Mutating a helical minibinder against a Ferrovibrio DUF1569 protein

Our starting design was a 72-residue minibinder that laid two helices against a DUF1569 domain-containing protein from Ferrovibrio sp. Every structure and every effect on binding here was computed, not measured.

The target: MINRRGFTAGFVTLPWLLASNTARAAGTIRFASLAEARAALTRWQQGGNPPNSNPQAGPVTLHQMLHHCAQSLEYGLSGFPEMKPAWFRASIGPMAAQVFLWRGQLSHDLADPIPGAPEIPTSGDMAAAFARLFAGIDAFEAAVSRNAPLMPHFAYGAVAPADYARLQAFHIAQHMEPLSA

The starting binder: MDEEEEELIERLLDQLFKLAREIERLEKQIKKRGGGSSEEARELGRKFQELHAIFAALFRRFVRRREERRRR

Predicted structure:
Amino acid sequence: MINRRGFTAGFVTLPWLLASNTARAAGTIRFASLAEARAALTRWQQGGNPPNSNPQAGPVTLHQMLHHCAQSLEYGLSGFPEMKPAWFRASIGPMAAQVFLWRGQLSHDLADPIPGAPEIPTSGDMAAAFARLFAGIDAFEAAVSRNAPLMPHFAYGAVAPADYARLQAFHIAQHMEPLSA
Amino acid sequence: MDEEEEELIERLLDQLFKLAREIERLEKQIKKRGGGSSEEARELGRKFQELHAIFAALFRRFVRRREERRRR
């Protein structure tokens, strides 16, 4: 009981939500597509990574960012473990998605970390973390190009495949921005 | 694009998210107890009324923005 509640609930939403709300898109990283996101991540992996932690974004490390973004892509293919309430997914979520698509970037992270997702360690095998995210991007793009069914987003609800891929790219950009400073 | 309008849209969206988190928190507390008091029901009702007002304001601004773009 204490281990499940005390260890995860305290940091699951507050630090990242606060950072997302206060650090909303002041920056310059924008991706129009998952292909652009992939190219930028490749340059980070090959040309030198930013620090594993960025004080401006709180204790979110590069390792955590890579796995977090990979989880989002994977769950879009397989289904999210927990969904926001139906009233949220029927109105607020779709409206937020449309605002973000109109802007070409996210201004808020609706929930961070993803509800019901496993905890991500602050550090670990960096090569595996990059490989997971690249595989997630490739699988997601392949599904979009083949018109494979995508699972509803936990907050946005049902999203058209092309828009969904754009929102995933915006999500990656949002999480890269604090680490690039 | 009008920077003032974009800022208003972002503020309304921010207010929606904050209020939605408050509603979710309250709903979880009520569900965990197996039911809410009449005061909690009134509070939930007030929060949903506020949520719908903010959503309507945001929806009107966003629809107006799209209509202006279409007319160009």

The binder's first helix ran along a greasy, largely helical stretch of the target, from Trp87 to Trp102, with salt bridges to the target's Lys84 and Arg103 at either end. Its second helix lay alongside, covering the target's Met95. Each design was made from the best one so far, which I'll call the parent.

The first design changed binder Phe17 to Leu, Phe62 to Leu and Arg66 to Met. Phe17 had nestled among the target's Phe88, Ile92, Ala96, Phe100, His108 and Leu110, Phe62 had touched its Met95, Gln98, Val99 and Trp102, and Arg66 had no regular partner. Now, when it came to these mutations, predicted binding got better. The binder shifted, with Leu17 keeping His108 and Leu110, Leu62 letting go of Gln98, and Met66 grazing Trp102. Perhaps the smaller leucines allowed a better fit, but no single mutation can take the credit. This became the parent.

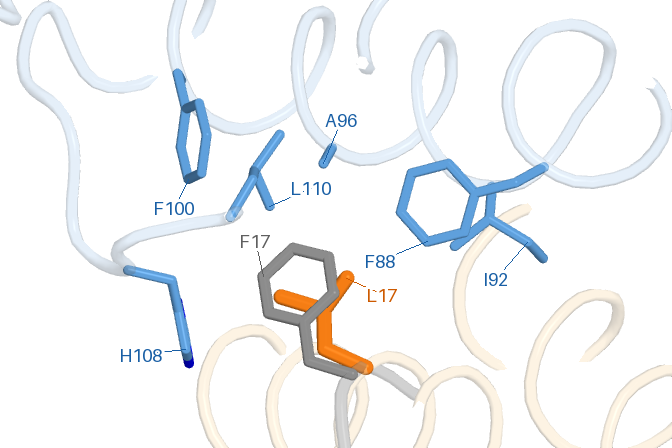
Binder Phe17 to Leu, old side chain gray and new one orange, with target residues including Phe88, His108 and Leu110 in blue. Only one of the repeated predictions is pictured each time, with dashes for its possible hydrogen bonds; the discussion ignores those that don't recur across predictions.

Next, binder Glu24 went to Leu. The glutamate had paired with the target's Lys84 and leaned on its Pro85 and Trp87. One would have expected this variant to bind about as tightly as the parent, which was kept. Leucine gave up the salt bridge, held Pro85 and Trp87, and added target Phe88, so extra hydrophobic contact may have offset the lost charge pair.

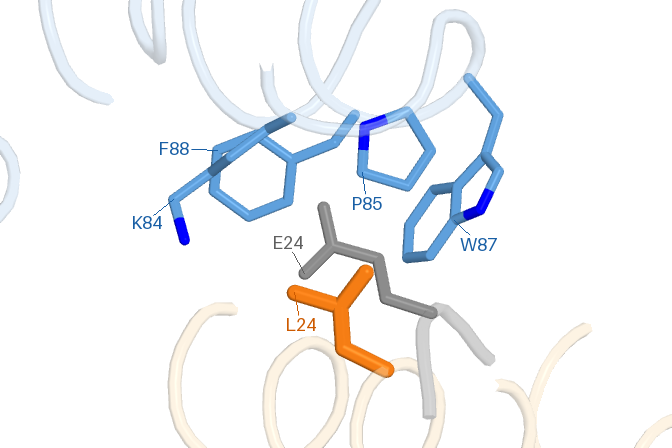
Binder Glu24 to Leu, with target Lys84, Pro85, Trp87 and Phe88.

Binder Glu6 to Lys reversed a charge that, in this parent, paired with the target's Arg103. The change decreased predicted affinity and was dropped. Lysine found no lasting partner, the binder moved, and its Glu10, Leu13 and Leu17 lost contacts with the target's loop at Ser107 and His108. Repulsion from Arg103 plausibly pushed the helix out of place.

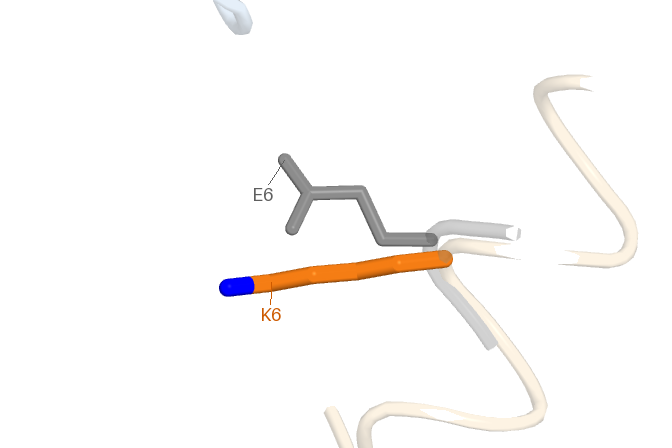
Binder Glu6 to Lys, with the old binder laid onto the new pose.

On the binder's second helix, Arg65, which rested against target Trp102, went to Phe. Here, predicted binding stayed about where it was, and the parent stood. The ring met the same tryptophan, apparently trading one large contact for another. Binder Glu6 also lost its salt bridge to target Arg103, suggesting that this pair was dispensable.

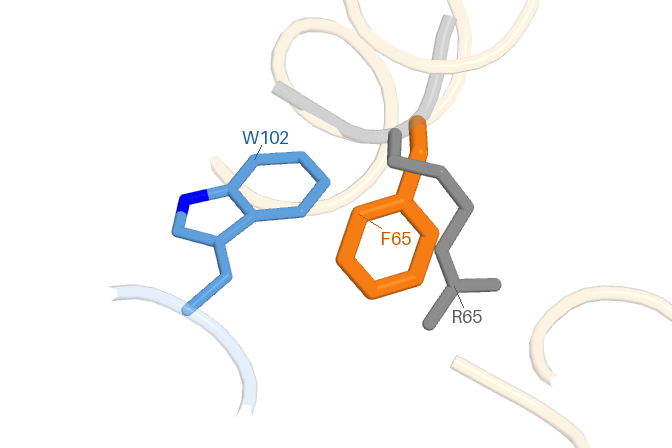
Binder Arg65 to Phe beside target Trp102, with the old binder laid onto the new pose.

Then came binder Arg21 to Asp with Phe55 to Tyr. Arg21 had no stable contact, while Phe55 lay against the target's Ser91 and Met95. One would have expected this variant to bind more tightly than the parent. Asp21 stayed free and Tyr55 kept the same partners, so local contacts don't explain the gain or say which mutation mattered. The binder did resettle, which may have helped: Glu6 and Ile9 reached target Trp102 and Leu16 reached target Met95, though Glu24 left Trp87. Both mutations were carried forward.

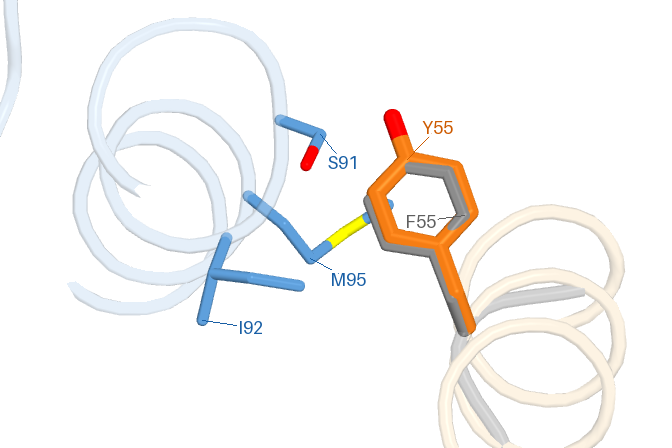
Binder Phe55 to Tyr near target Ser91, Ile92 and Met95, with the old binder laid onto the new pose.

Binder Glu10 to Asp shortened a side chain that lay along target Arg103, formed a salt bridge with it, and hydrogen-bonded to target Ser107. The change did little to modelled affinity and was not kept. Aspartate lost the packing but made both polar interactions, so charge probably mattered more than length.

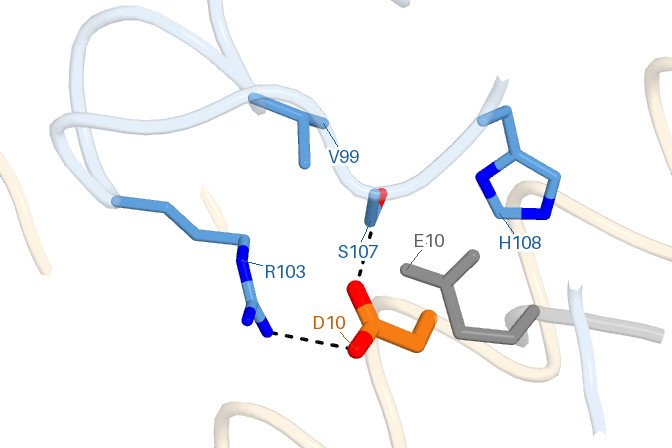
Binder Glu10 to Asp, with target Val99, Arg103, Ser107 and His108.

Binder Lys31, which had no persistent contact with the target, went to Glu. With this reversal, predicted binding stayed much the same, and we kept the parent. Binder Glu27 gained packing against target Trp87, but Glu31 itself remained outside the interface, presumably why its charge mattered little.

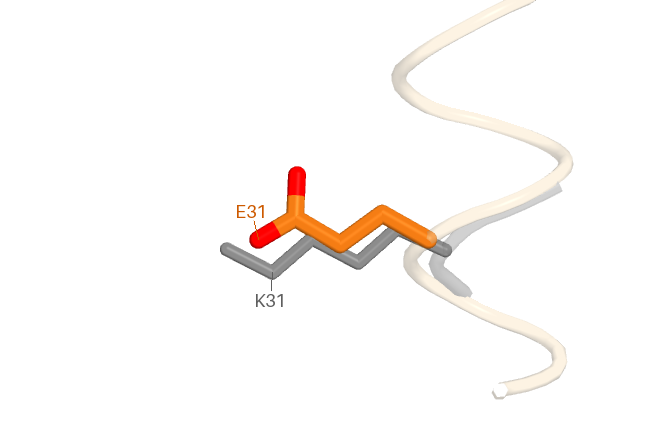
Binder Lys31 to Glu, with no target residue close enough to draw.

The next design combined binder Glu10 to Arg, Ala20 to Leu and Glu43 to Gly. Glu10 had engaged the target's Arg103 and Ser107, Ala20 was tucked against its Trp87, Phe88 and Ile92, and Glu43 was off the interface. One would have expected this variant to bind far more weakly, and it was discarded. It could not be placed reliably on the target, so we have no new contacts to read. Arginine might repel Arg103, leucine might overfill alanine's space, and glycine might loosen the helix, but we can't separate these possibilities.

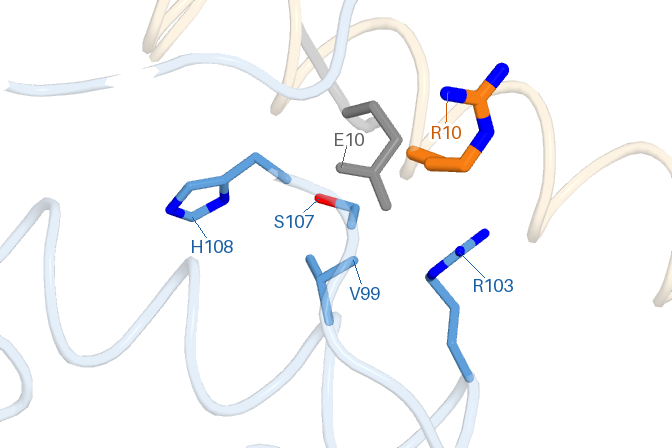
Binder Glu10 to Arg, with target Val99, Arg103, Ser107 and His108.

Binder Leu58 to Lys replaced a side chain that sat against the target's Met95 and Val99. This change lowered computed affinity, so leucine stayed. Lysine held on to nothing, and although the shifted binder picked up other contacts, its Ile9, Leu13 and Leu16 lost target Trp102, Val99 and Met95, respectively. The likely problem was the cost of burying a charge on a greasy surface.

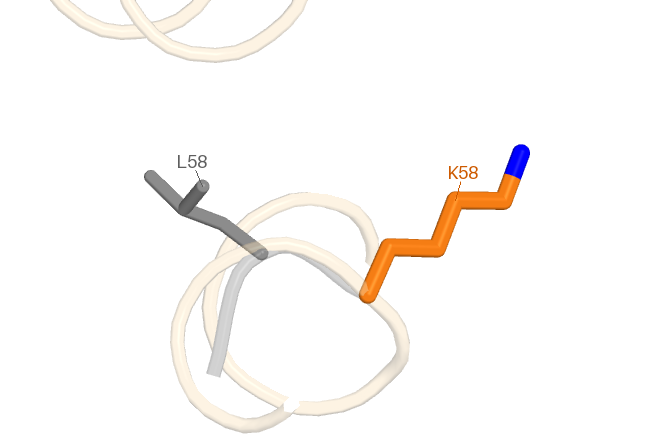
Binder Leu58 to Lys, with the old binder laid onto the new pose.

Near the binder's tail, Arg69 went to Gln. The arginine had lain against target Trp102 and hydrogen-bonded to its backbone. When it came to this mutation, predicted binding hardly moved, and the parent remained. The pose shifted and glutamine only brushed the tryptophan. That hydrogen bond, at the rim where water competes, was probably worth little.

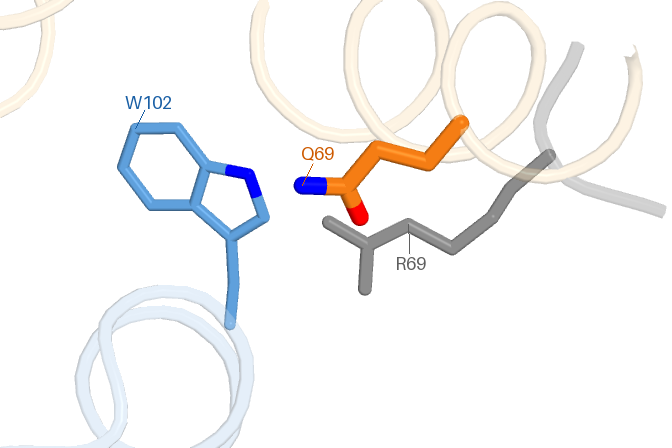
Binder Arg69 to Gln, with target Trp102.

Binder Leu62, touching the target's Gln98, Val99 and Trp102, went to Trp. One would have expected about the same binding as the parent, which stayed in place. The new ring met target Met95 and Gln98, and binder Met66 took up contact with Trp102, while binder Leu16 and Leu58 lost some packing. Gains and losses seem to have cancelled.

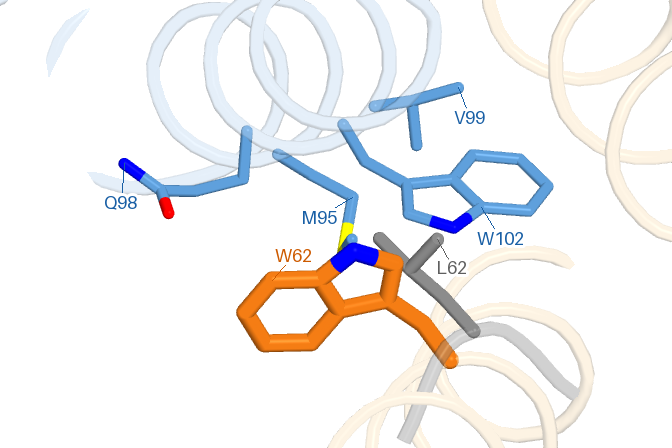
Binder Leu62 to Trp, with target Met95, Gln98, Val99 and Trp102.

Binder Ile23 to Arg altered a residue resting on the target's Trp87. The change sharply decreased predicted affinity and was dropped. Arginine still touched Trp87, but the binder moved. Despite new contacts elsewhere, its Leu16, Leu51 and Tyr55 came away from target Met95, Ile92 and Ser91, respectively. A long, charged side chain here may have pried apart the hydrophobic middle of the interface.

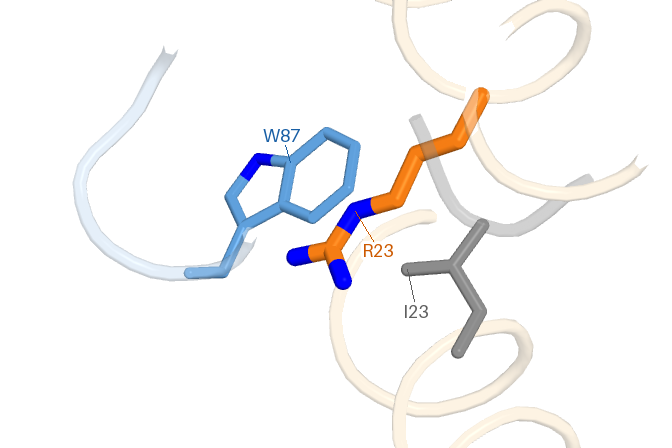
Binder Ile23 to Arg, with target Trp87.

Binder Leu16, lying against the target's Ile92 and Met95, went to Phe. With this mutation, predicted binding got worse, and leucine was retained. The ring kept the same partners, but binder Glu10 lost its hydrogen bond to target Ser107, and binder Leu58 left target Val99. Both losses had been tolerated with Leu62 to Trp, so the contacts don't really explain this. Crowding by the larger ring is one possibility.

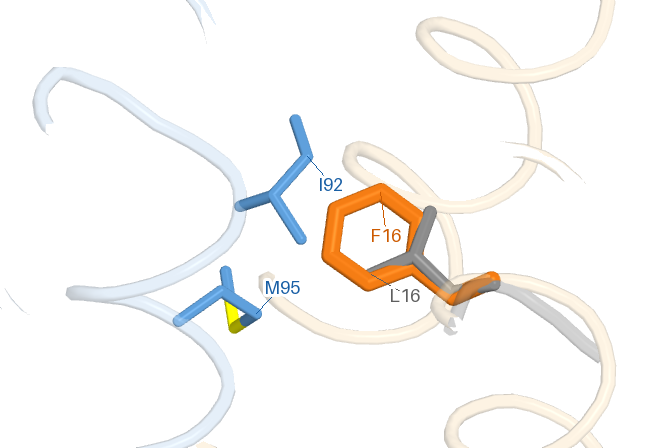
Binder Leu16 to Phe, with target Ile92 and Met95.

Binder Glu10 to Asp then returned, alongside Phe48 to Thr and Gln49 to Arg. Glu10 had held the target's Arg103 and Ser107, Phe48 had touched its Trp87, and Gln49 had no partner. One would have expected this variant to bind about as tightly as the parent, and it wasn't adopted. Asp10 kept its partners, while neither Thr48 nor Arg49 engaged the target. Phe48 thus looked dispensable, perhaps because the first helix still covered Trp87.

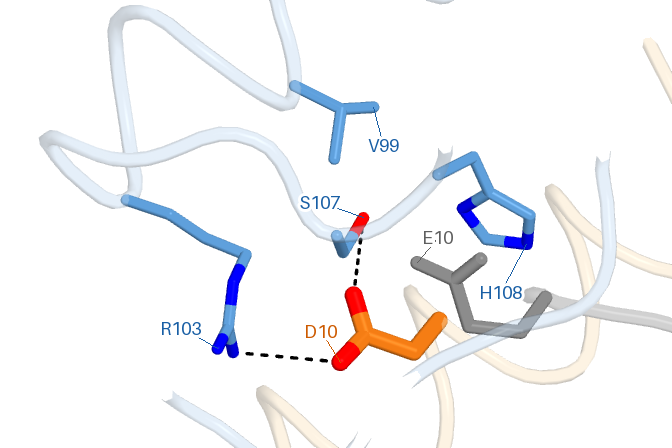
Binder Glu10 to Asp, shown with target Val99, Arg103, Ser107 and His108.

Binder Arg65 to Ala revisited a residue leaning on target Trp102. The change increased predicted affinity, making this the new parent. Alanine still touched the tryptophan, and as the binder shifted, its Met66 joined in, although Glu10 lost the hydrogen bond to target Ser107. Phenylalanine had made little difference here in an earlier parent, so the benefit probably came from small size letting the helix settle, more than from removing the charge.

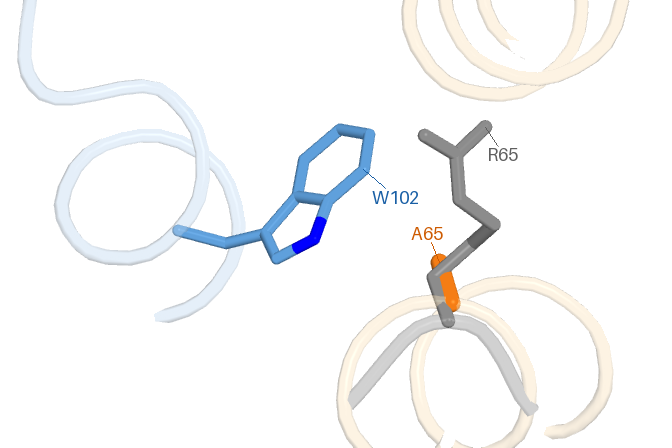
Binder Arg65 to Ala beside target Trp102, with the old binder laid onto the new pose.

Binder Asp14, hydrogen-bonded to the target's His108, went to Thr. Now, for this mutation, predicted binding stayed about level, so aspartate remained. In a shifted pose, threonine kept the bond and also nestled against the histidine, and binder Glu10 regained target Ser107. A small hydrogen-bonding group seemed sufficient, charged or not.

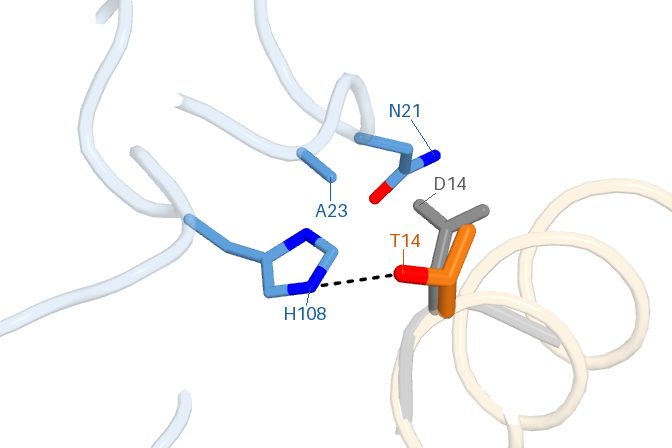
Binder Asp14 to Thr, with target Asn21, Ala23 and His108.

Another design changed binder Glu6 to Leu, Leu17 to Glu and Glu24 to Gln. On the target, Glu6 had touched Trp102, Leu17 had sat among Phe88, His108 and Leu110, and Glu24 had engaged Lys84 and Pro85. One would have expected far weaker binding than the parent's, and the design was set aside. The binder moved, Leu6 met target Arg103, Gln24 touched Pro85 and Trp87 without a salt bridge, and Glu17 lost hold altogether. A charge in that hydrophobic hollow is the natural suspect, though it was never tested alone.

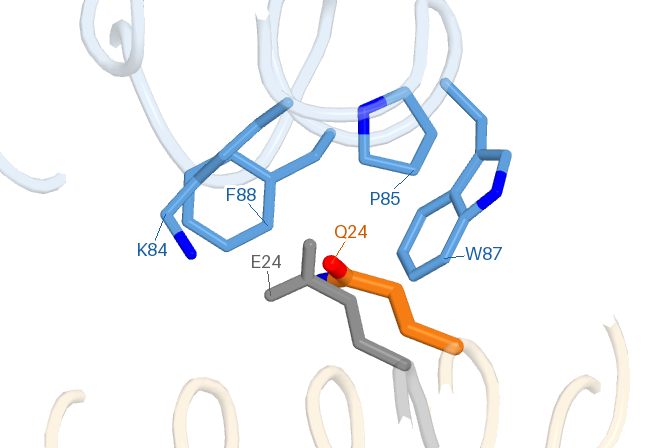
Binder Glu24 to Gln, with target Lys84, Pro85, Trp87 and Phe88.

Binder Arg11 to Asn came with Arg42 to Lys and Met66 to Arg. Of the old residues, only Met66 consistently touched the target, at Trp102. These changes left predicted affinity essentially unaltered and were not kept. Asn11 and Lys42 stayed free, while in a shifted pose Arg66 lay against the target's Trp102 and Gln98, hydrogen-bonding to the latter. Its long aliphatic stem may have stood in for methionine.

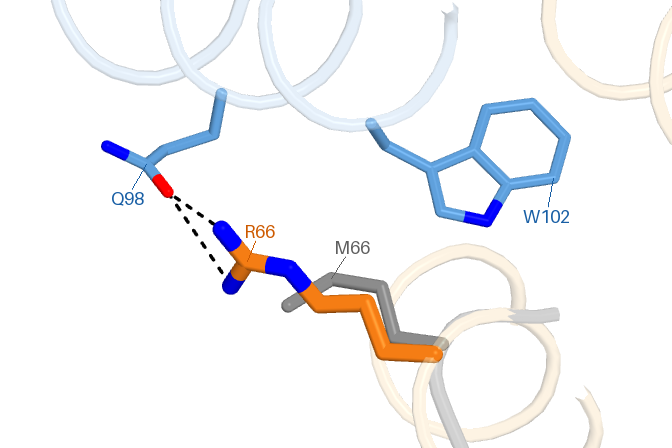
Binder Met66 to Arg, with target Gln98 and Trp102.

So the best design overall was the one that introduced Arg65 to Ala, on top of Phe17 to Leu, Arg21 to Asp, Phe55 to Tyr, Phe62 to Leu and Arg66 to Met. It was predicted to bind far better than the start, with a confidently modelled interface.

Its sequence: MDEEEEELIERLLDQLLKLADEIERLEKQIKKRGGGSSEEARELGRKFQELHAIYAALFRRLVRAMEERRRR

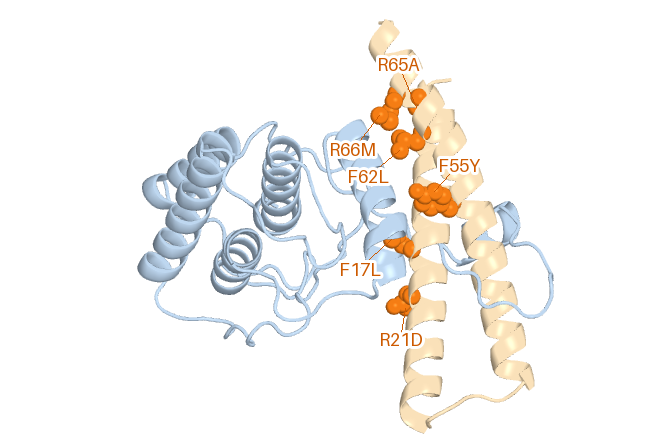
The whole final complex, target pale blue and binder pale orange, with side chains that differ from the start as orange spheres.

What, then, did this target want? The predictions favored a hydrophobic core of moderately sized side chains: binder Leu13, Leu16, Leu17 and Leu58 over the target's Phe88, Ile92, Met95 and Val99, flanked by binder Leu51, Tyr55 and Phe59. At one end they favored binder Ala20 and Ile23 against target Trp87. At the other, they favored a small residue at binder position 65, with Ile9 and Leu62 around target Trp102. Some of these positions were never varied, or never alone, so their roles rest largely on the modelled contacts.

Around that core, the predictions favored acidic residues at binder positions 6 and 10, near target Arg103, and accepted either Asp or Thr at 14 to hydrogen-bond with target His108. Binder positions 24, 31, 48, 62, 66 and 69 tolerated substitution. The things to avoid were positive charge at 6, 23 or 58 and extra bulk at 16. Less certainly, because those mutations came in groups, the predictions also argued against positive charge at 10, negative charge at 17, a larger residue at 20 and glycine within the second helix.